# A nanobody against cold shock-like protein CspA

The target, CspA: MFKGKVKWFNFQKGYGFITPEDGSKDVFVHRSAVEKAGLSQLSEGQDVSFEKSNNKGKTSAVNLKVE

The starting nanobody: EVQLVESGGGVVQPGGSLRLSCAASGFTFSNYVMYWYRQAAGIERELIASITVGGKTDYVDSVKGRFTISRDNSENTMYLQMNSLRAEDTGLYYCARLKDDSVPSPGPVDDSDYYWGQGTLVTVSS

The two are predicted to dock like this:
């Protein structure tokens, strides 16, 4: 379980990035993960917890929770 | 089979109102975030509103204060109340639901990530 802040999320385009608090590189987040958290968008600076999923070498945030 | 059927489009004058409906079947409607998109001739579909399972709504700036998205889970139906219509609102209006099995890749969502209805045409003209 990782923690971070939403860097940005584009409502129209359905994707964005999270900046992890541990200083690791930004993590891609897709609308599908946001929906599973009960939301349809995220706001810049919002505190989140998440897990990382690797699919064919591409890492994305999953199991997202807004704190 | 997931099906979405839009209705309620028509021809209205500027400043007028329309109420669109999206009848859903083939899935447990109350478990899904639902979206309204619109498409003017010659441009890509644009997201205009969303409503979550818990009823939280989000809108693009161009429709805030004029359009209201709502849902009635007992009727498996989503609505879009459109007030103070303008010529720029002319287009096909689609309801949409994100597919469960989309595989995330970096970059924008695309049309293949959603189930779509057939669209209902809204024409705002004097």

The site on CspA combines a loop and strand running from Phe11 to Tyr15, strand residues Phe28 and His30, a helical stretch carrying Arg31, Ser32 and Glu35, and the loop around Ser40. The nanobody meets it with all three CDRs and part of its framework. Numbering is sequential along each chain and follows no antibody scheme. Every structure and binding outcome here is computed rather than measured.

Each round makes one mutation in the working design, the best variant so far, and is judged against it.

## CDR1 and CDR2

With arginine in place of Ser50, the complex is predicted to hold together far less tightly than the starting one. The serine lies against target Phe11 and hydrogen-bonds to target Ser40. The variant yields no reliable model of the complex, so we can only infer that arginine is too long for the space.

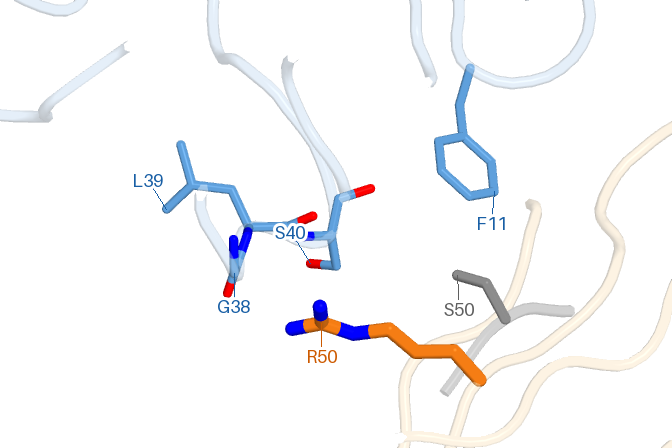
Arginine (orange) in place of binder Ser50 (gray), with target Phe11, Gly38, Leu39 and Ser40 in blue. Here and below, any dashes link polar atoms that lie close in one sampled model; the description keeps to bonds found in a majority of the models.

Put glutamine in place of Tyr35, and the target is expected to find the nanobody a looser partner. Glutamine keeps the hydrogen bond to target Glu35 but loses the ring's packing against that residue and Arg31. Other contacts shift, and binder Ser50 loses its bond to target Ser40. The ring seems to supply something hydrogen bonding alone cannot.

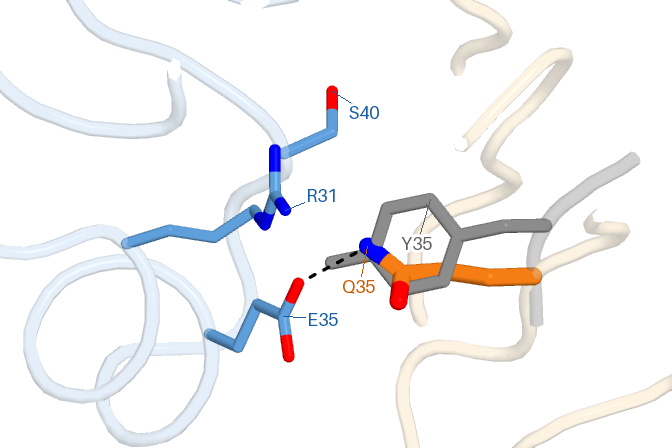
Glutamine in place of binder Tyr35, with target Arg31, Glu35 and Ser40.

## Along CDR3

What glycine in place of Pro108 does is boost predicted binding, and it enters the working design. Proline rests on target Lys13 and Tyr15, whereas glycine only grazes them and nearby Gly14 and His30. Binder Val109 gains contact with target Arg31, while some packing elsewhere is lost. A freer backbone may let the loop settle more comfortably.

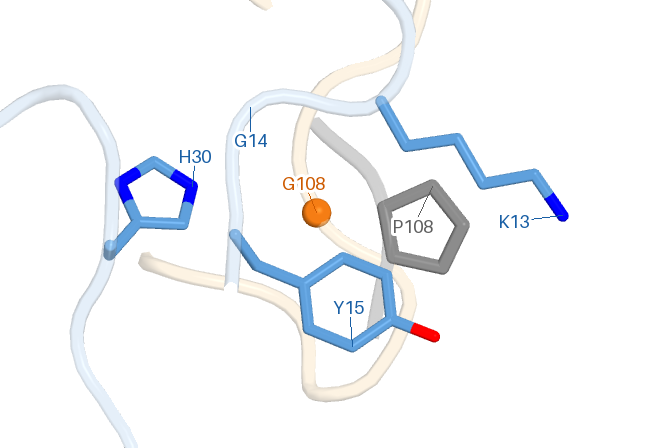
Glycine in place of binder Pro108, with target Lys13, Gly14, Tyr15 and His30.

With arginine in place of Asp110, the modelled interaction is favoured, and this mutation is kept too. Neither residue makes a lasting contact with CspA, so the contacts do not explain why reversing the charge helps.

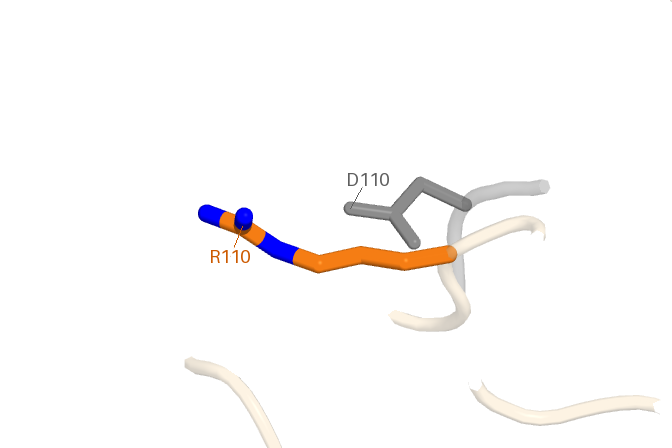
Arginine in place of binder Asp110, with no target residue near enough to draw.

The variant with phenylalanine in place of Val109 is predicted to bind far less tightly than the working design. Valine makes a backbone-to-backbone hydrogen bond with target Lys13 and leans on target Arg31. No dependable binding arrangement emerges with phenylalanine, perhaps because the ring cannot fit while the backbones stay paired.

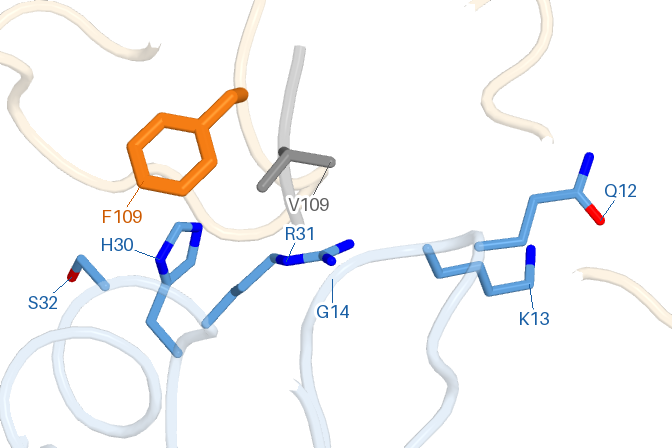
Phenylalanine in place of binder Val109, with target Lys13, Gly14, His30 and Arg31.

Engineer tyrosine in place of Ser102, and the nanobody becomes a looser partner in the prediction. Serine only brushes target Ser32, while tyrosine presses against Ser32 and His30 and hydrogen-bonds to the latter. Meanwhile binder Leu47 loses its packing against target Gln12. Accommodating the ring may cost more than its new contacts return.

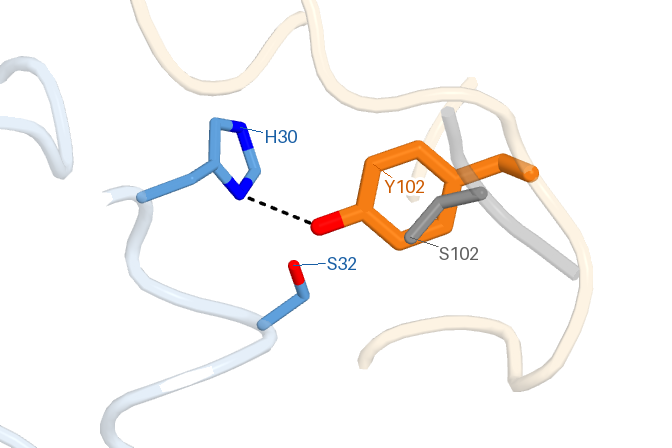
Tyrosine in place of binder Ser102, with target His30 and Ser32.

Tryptophan in place of Tyr114 sharply reduces computed binding. Tyrosine hydrogen-bonds to target Arg31, which tryptophan scarcely reaches, and the likely reason is that an indole has no oxygen to accept arginine's hydrogen bond. Binder Leu47 again loses its packing against target Gln12. A backbone hydrogen bond that the working design now makes from Gly108 to target His30 also disappears.

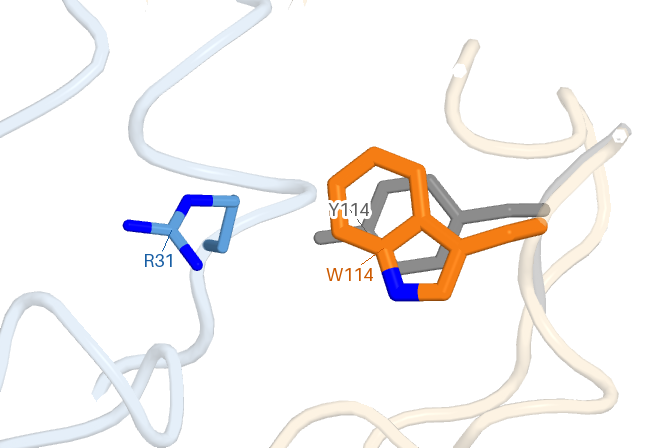
Tryptophan in place of binder Tyr114, with target Arg31.

With tyrosine in place of Ser105, the predicted interaction is essentially unaffected, so serine stays. Both side chains merely skim target Phe28 and His30. Placing a ring near other rings does not guarantee stacking.

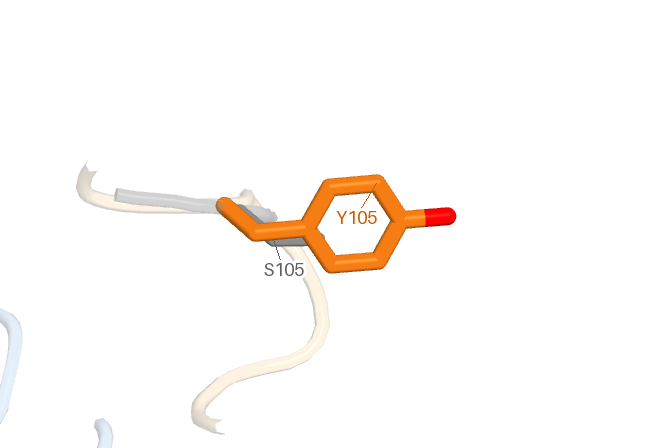
Tyrosine in place of binder Ser105, with no target residue drawn.

The complex with arginine in place of Pro104 is modelled as about as tight as before, and proline is retained. Either residue sits against target His30, suggesting that this contact does not need proline's shape. The packing of binder Leu47 against target Gln12 goes here too, so that loss alone probably does not explain the earlier setbacks.

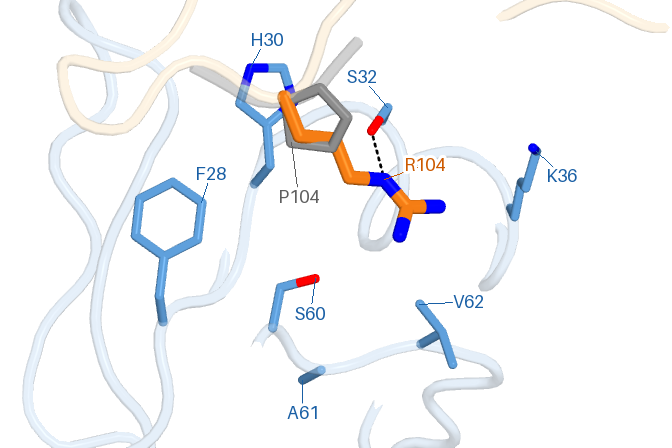
Arginine in place of binder Pro104, with target residues including Phe28, His30, Ser32 and Lys36.

Given phenylalanine in place of Gly108, the target is expected to find a much looser partner. The ring restores the packing against target Lys13 and Tyr15 that proline had, and neighbouring binder residues gain contacts. However, the backbone bond to target His30 is lost, as is binder Val109's contact with target Arg31. Since glycine beats both proline and phenylalanine, backbone placement seems to matter more here than side-chain packing.

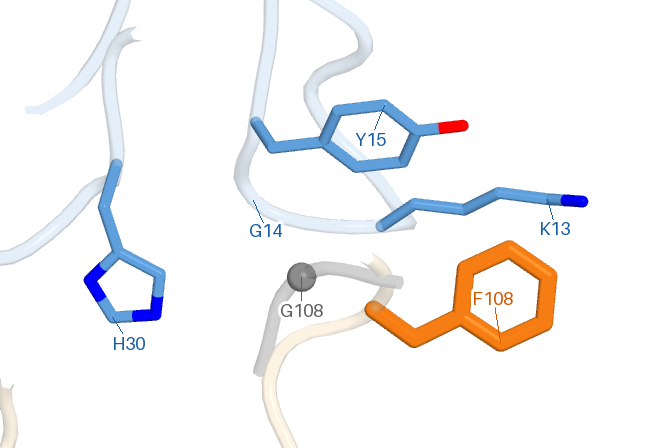
Phenylalanine in place of binder Gly108, with target Lys13, Gly14, Tyr15 and His30.

## Around target Glu35 and Phe11

What arginine in place of Val33 does is greatly reduce predicted binding. Valine nestles against target Glu35, so a salt bridge might look plausible, but the variant cannot be placed on CspA with confidence. There may be too little room for arginine, however suitable its charge.

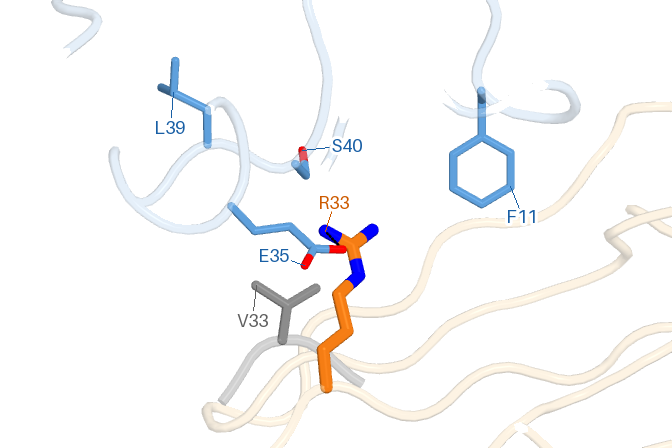
Arginine in place of binder Val33, with target Phe11, Glu35, Leu39 and Ser40.

With asparagine in place of Tyr59, the computed interaction is disfavoured. Both residues have only a glancing contact with target Phe11, which leaves the result unexplained. Tyrosine might help support CDR2 itself.

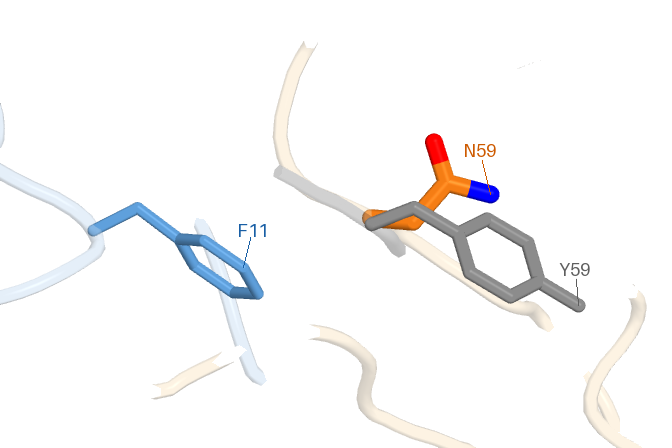
Asparagine in place of binder Tyr59, with target Phe11.

The variant with tyrosine in place of Ser50 is predicted to bind far less tightly. As with arginine, no trustworthy complex emerges. Tyrosine still offers a hydroxyl, so the shared problem is probably bulk where serine fits between target Phe11 and Ser40.

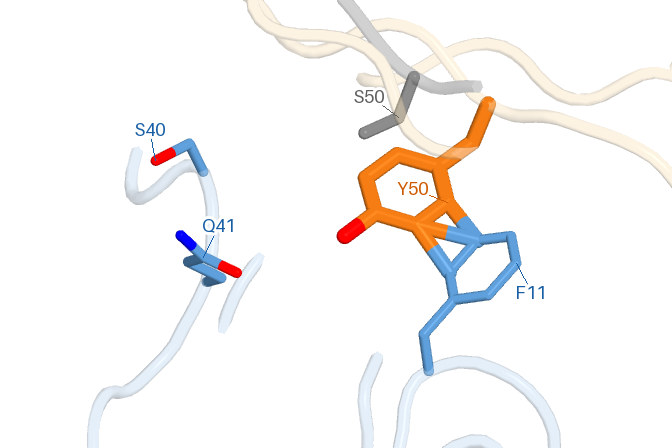
Tyrosine in place of binder Ser50, with target Phe11, Ser40 and Gln41.

## Where CDR3 meets the strands and helix

Introduce aspartate in place of Val109, and the modelled nanobody is a far looser partner. Aspartate keeps the backbone bond to target Lys13, hydrogen-bonds to target His30 and replaces valine's packing against target Arg31 with a salt bridge. Yet binder Gly108 loses its own bond to His30. Stripping water from a carboxylate may cost more than these contacts repay, and together with the phenylalanine result this suggests a compact, nonpolar position.

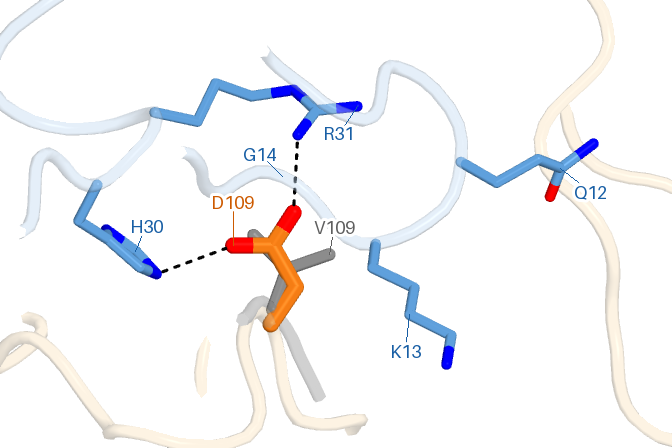
Aspartate in place of binder Val109, with target Lys13, Gly14, His30 and Arg31.

Valine in place of Ser102 boosts predicted binding and joins the working design. It sits snugly against target Ser32, which serine only brushes, and binder Tyr35 gains contact with target Ser40. A small branched side chain seems to fill a gap for which tyrosine is too large.

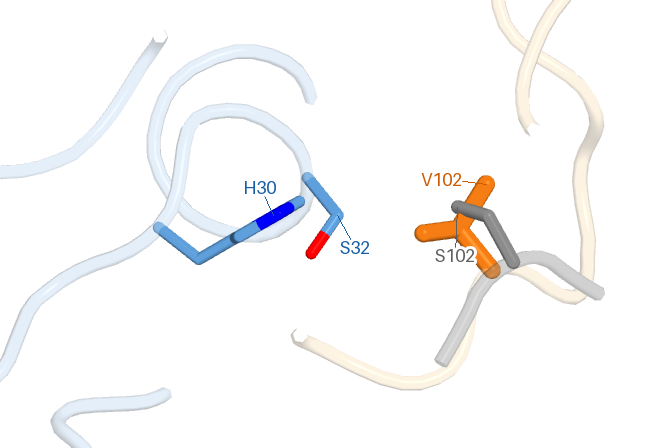
Valine in place of binder Ser102, with target His30 and Ser32.

With histidine in place of Gly107, the expected interaction is about the same, and glycine remains. Both residues stay at the fringe of target Lys13 and Tyr15, while binder Leu47 loses its packing against target Gln12. The added ring apparently finds little to engage.

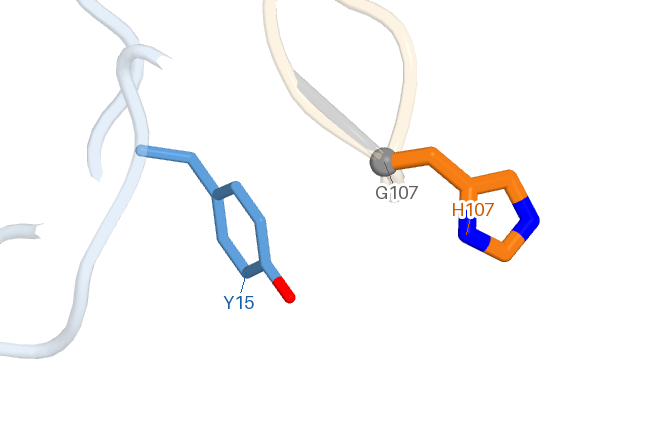
Histidine in place of binder Gly107, with target Tyr15.

## The whole interface

The best design carries valine in place of Ser102, glycine in place of Pro108 and arginine in place of Asp110. It is predicted to bind far better than the starting nanobody, and its interface is modelled with confidence.

Its sequence: EVQLVESGGGVVQPGGSLRLSCAASGFTFSNYVMYWYRQAAGIERELIASITVGGKTDYVDSVKGRFTISRDNSENTMYLQMNSLRAEDTGLYYCARLKDDVVPSPGGVRDSDYYWGQGTLVTVSS

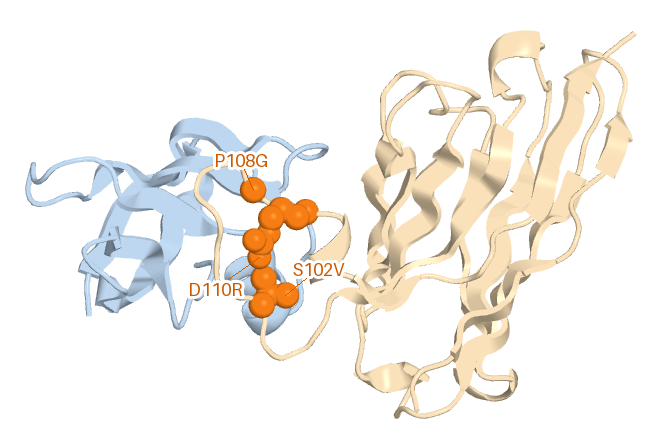
The final complex, with CspA pale blue, the nanobody pale orange and the side chains that differ from the start as orange spheres.

The predictions favour a CDR3 whose backbone lies close to CspA, with Gly108 bonding to target His30 and a compact, nonpolar Val109 pairing with target Lys13. Against the target helix, they favour a small hydrophobic residue at binder position 102, valine at 33, and tyrosines at 35 and 114 to hydrogen-bond with target Glu35 and Arg31 respectively. Binder position 50 does best kept small beside target Phe11 and Ser40. Binder Arg110 and Tyr59 are preferred for reasons the contacts leave open, while positions 104, 105 and 107 tolerate the mutations tried.

The predictions argue against bulk at binder positions 33, 50, 102, 108 and 109, and against a negative charge at 109, even where the new side chain adds contacts.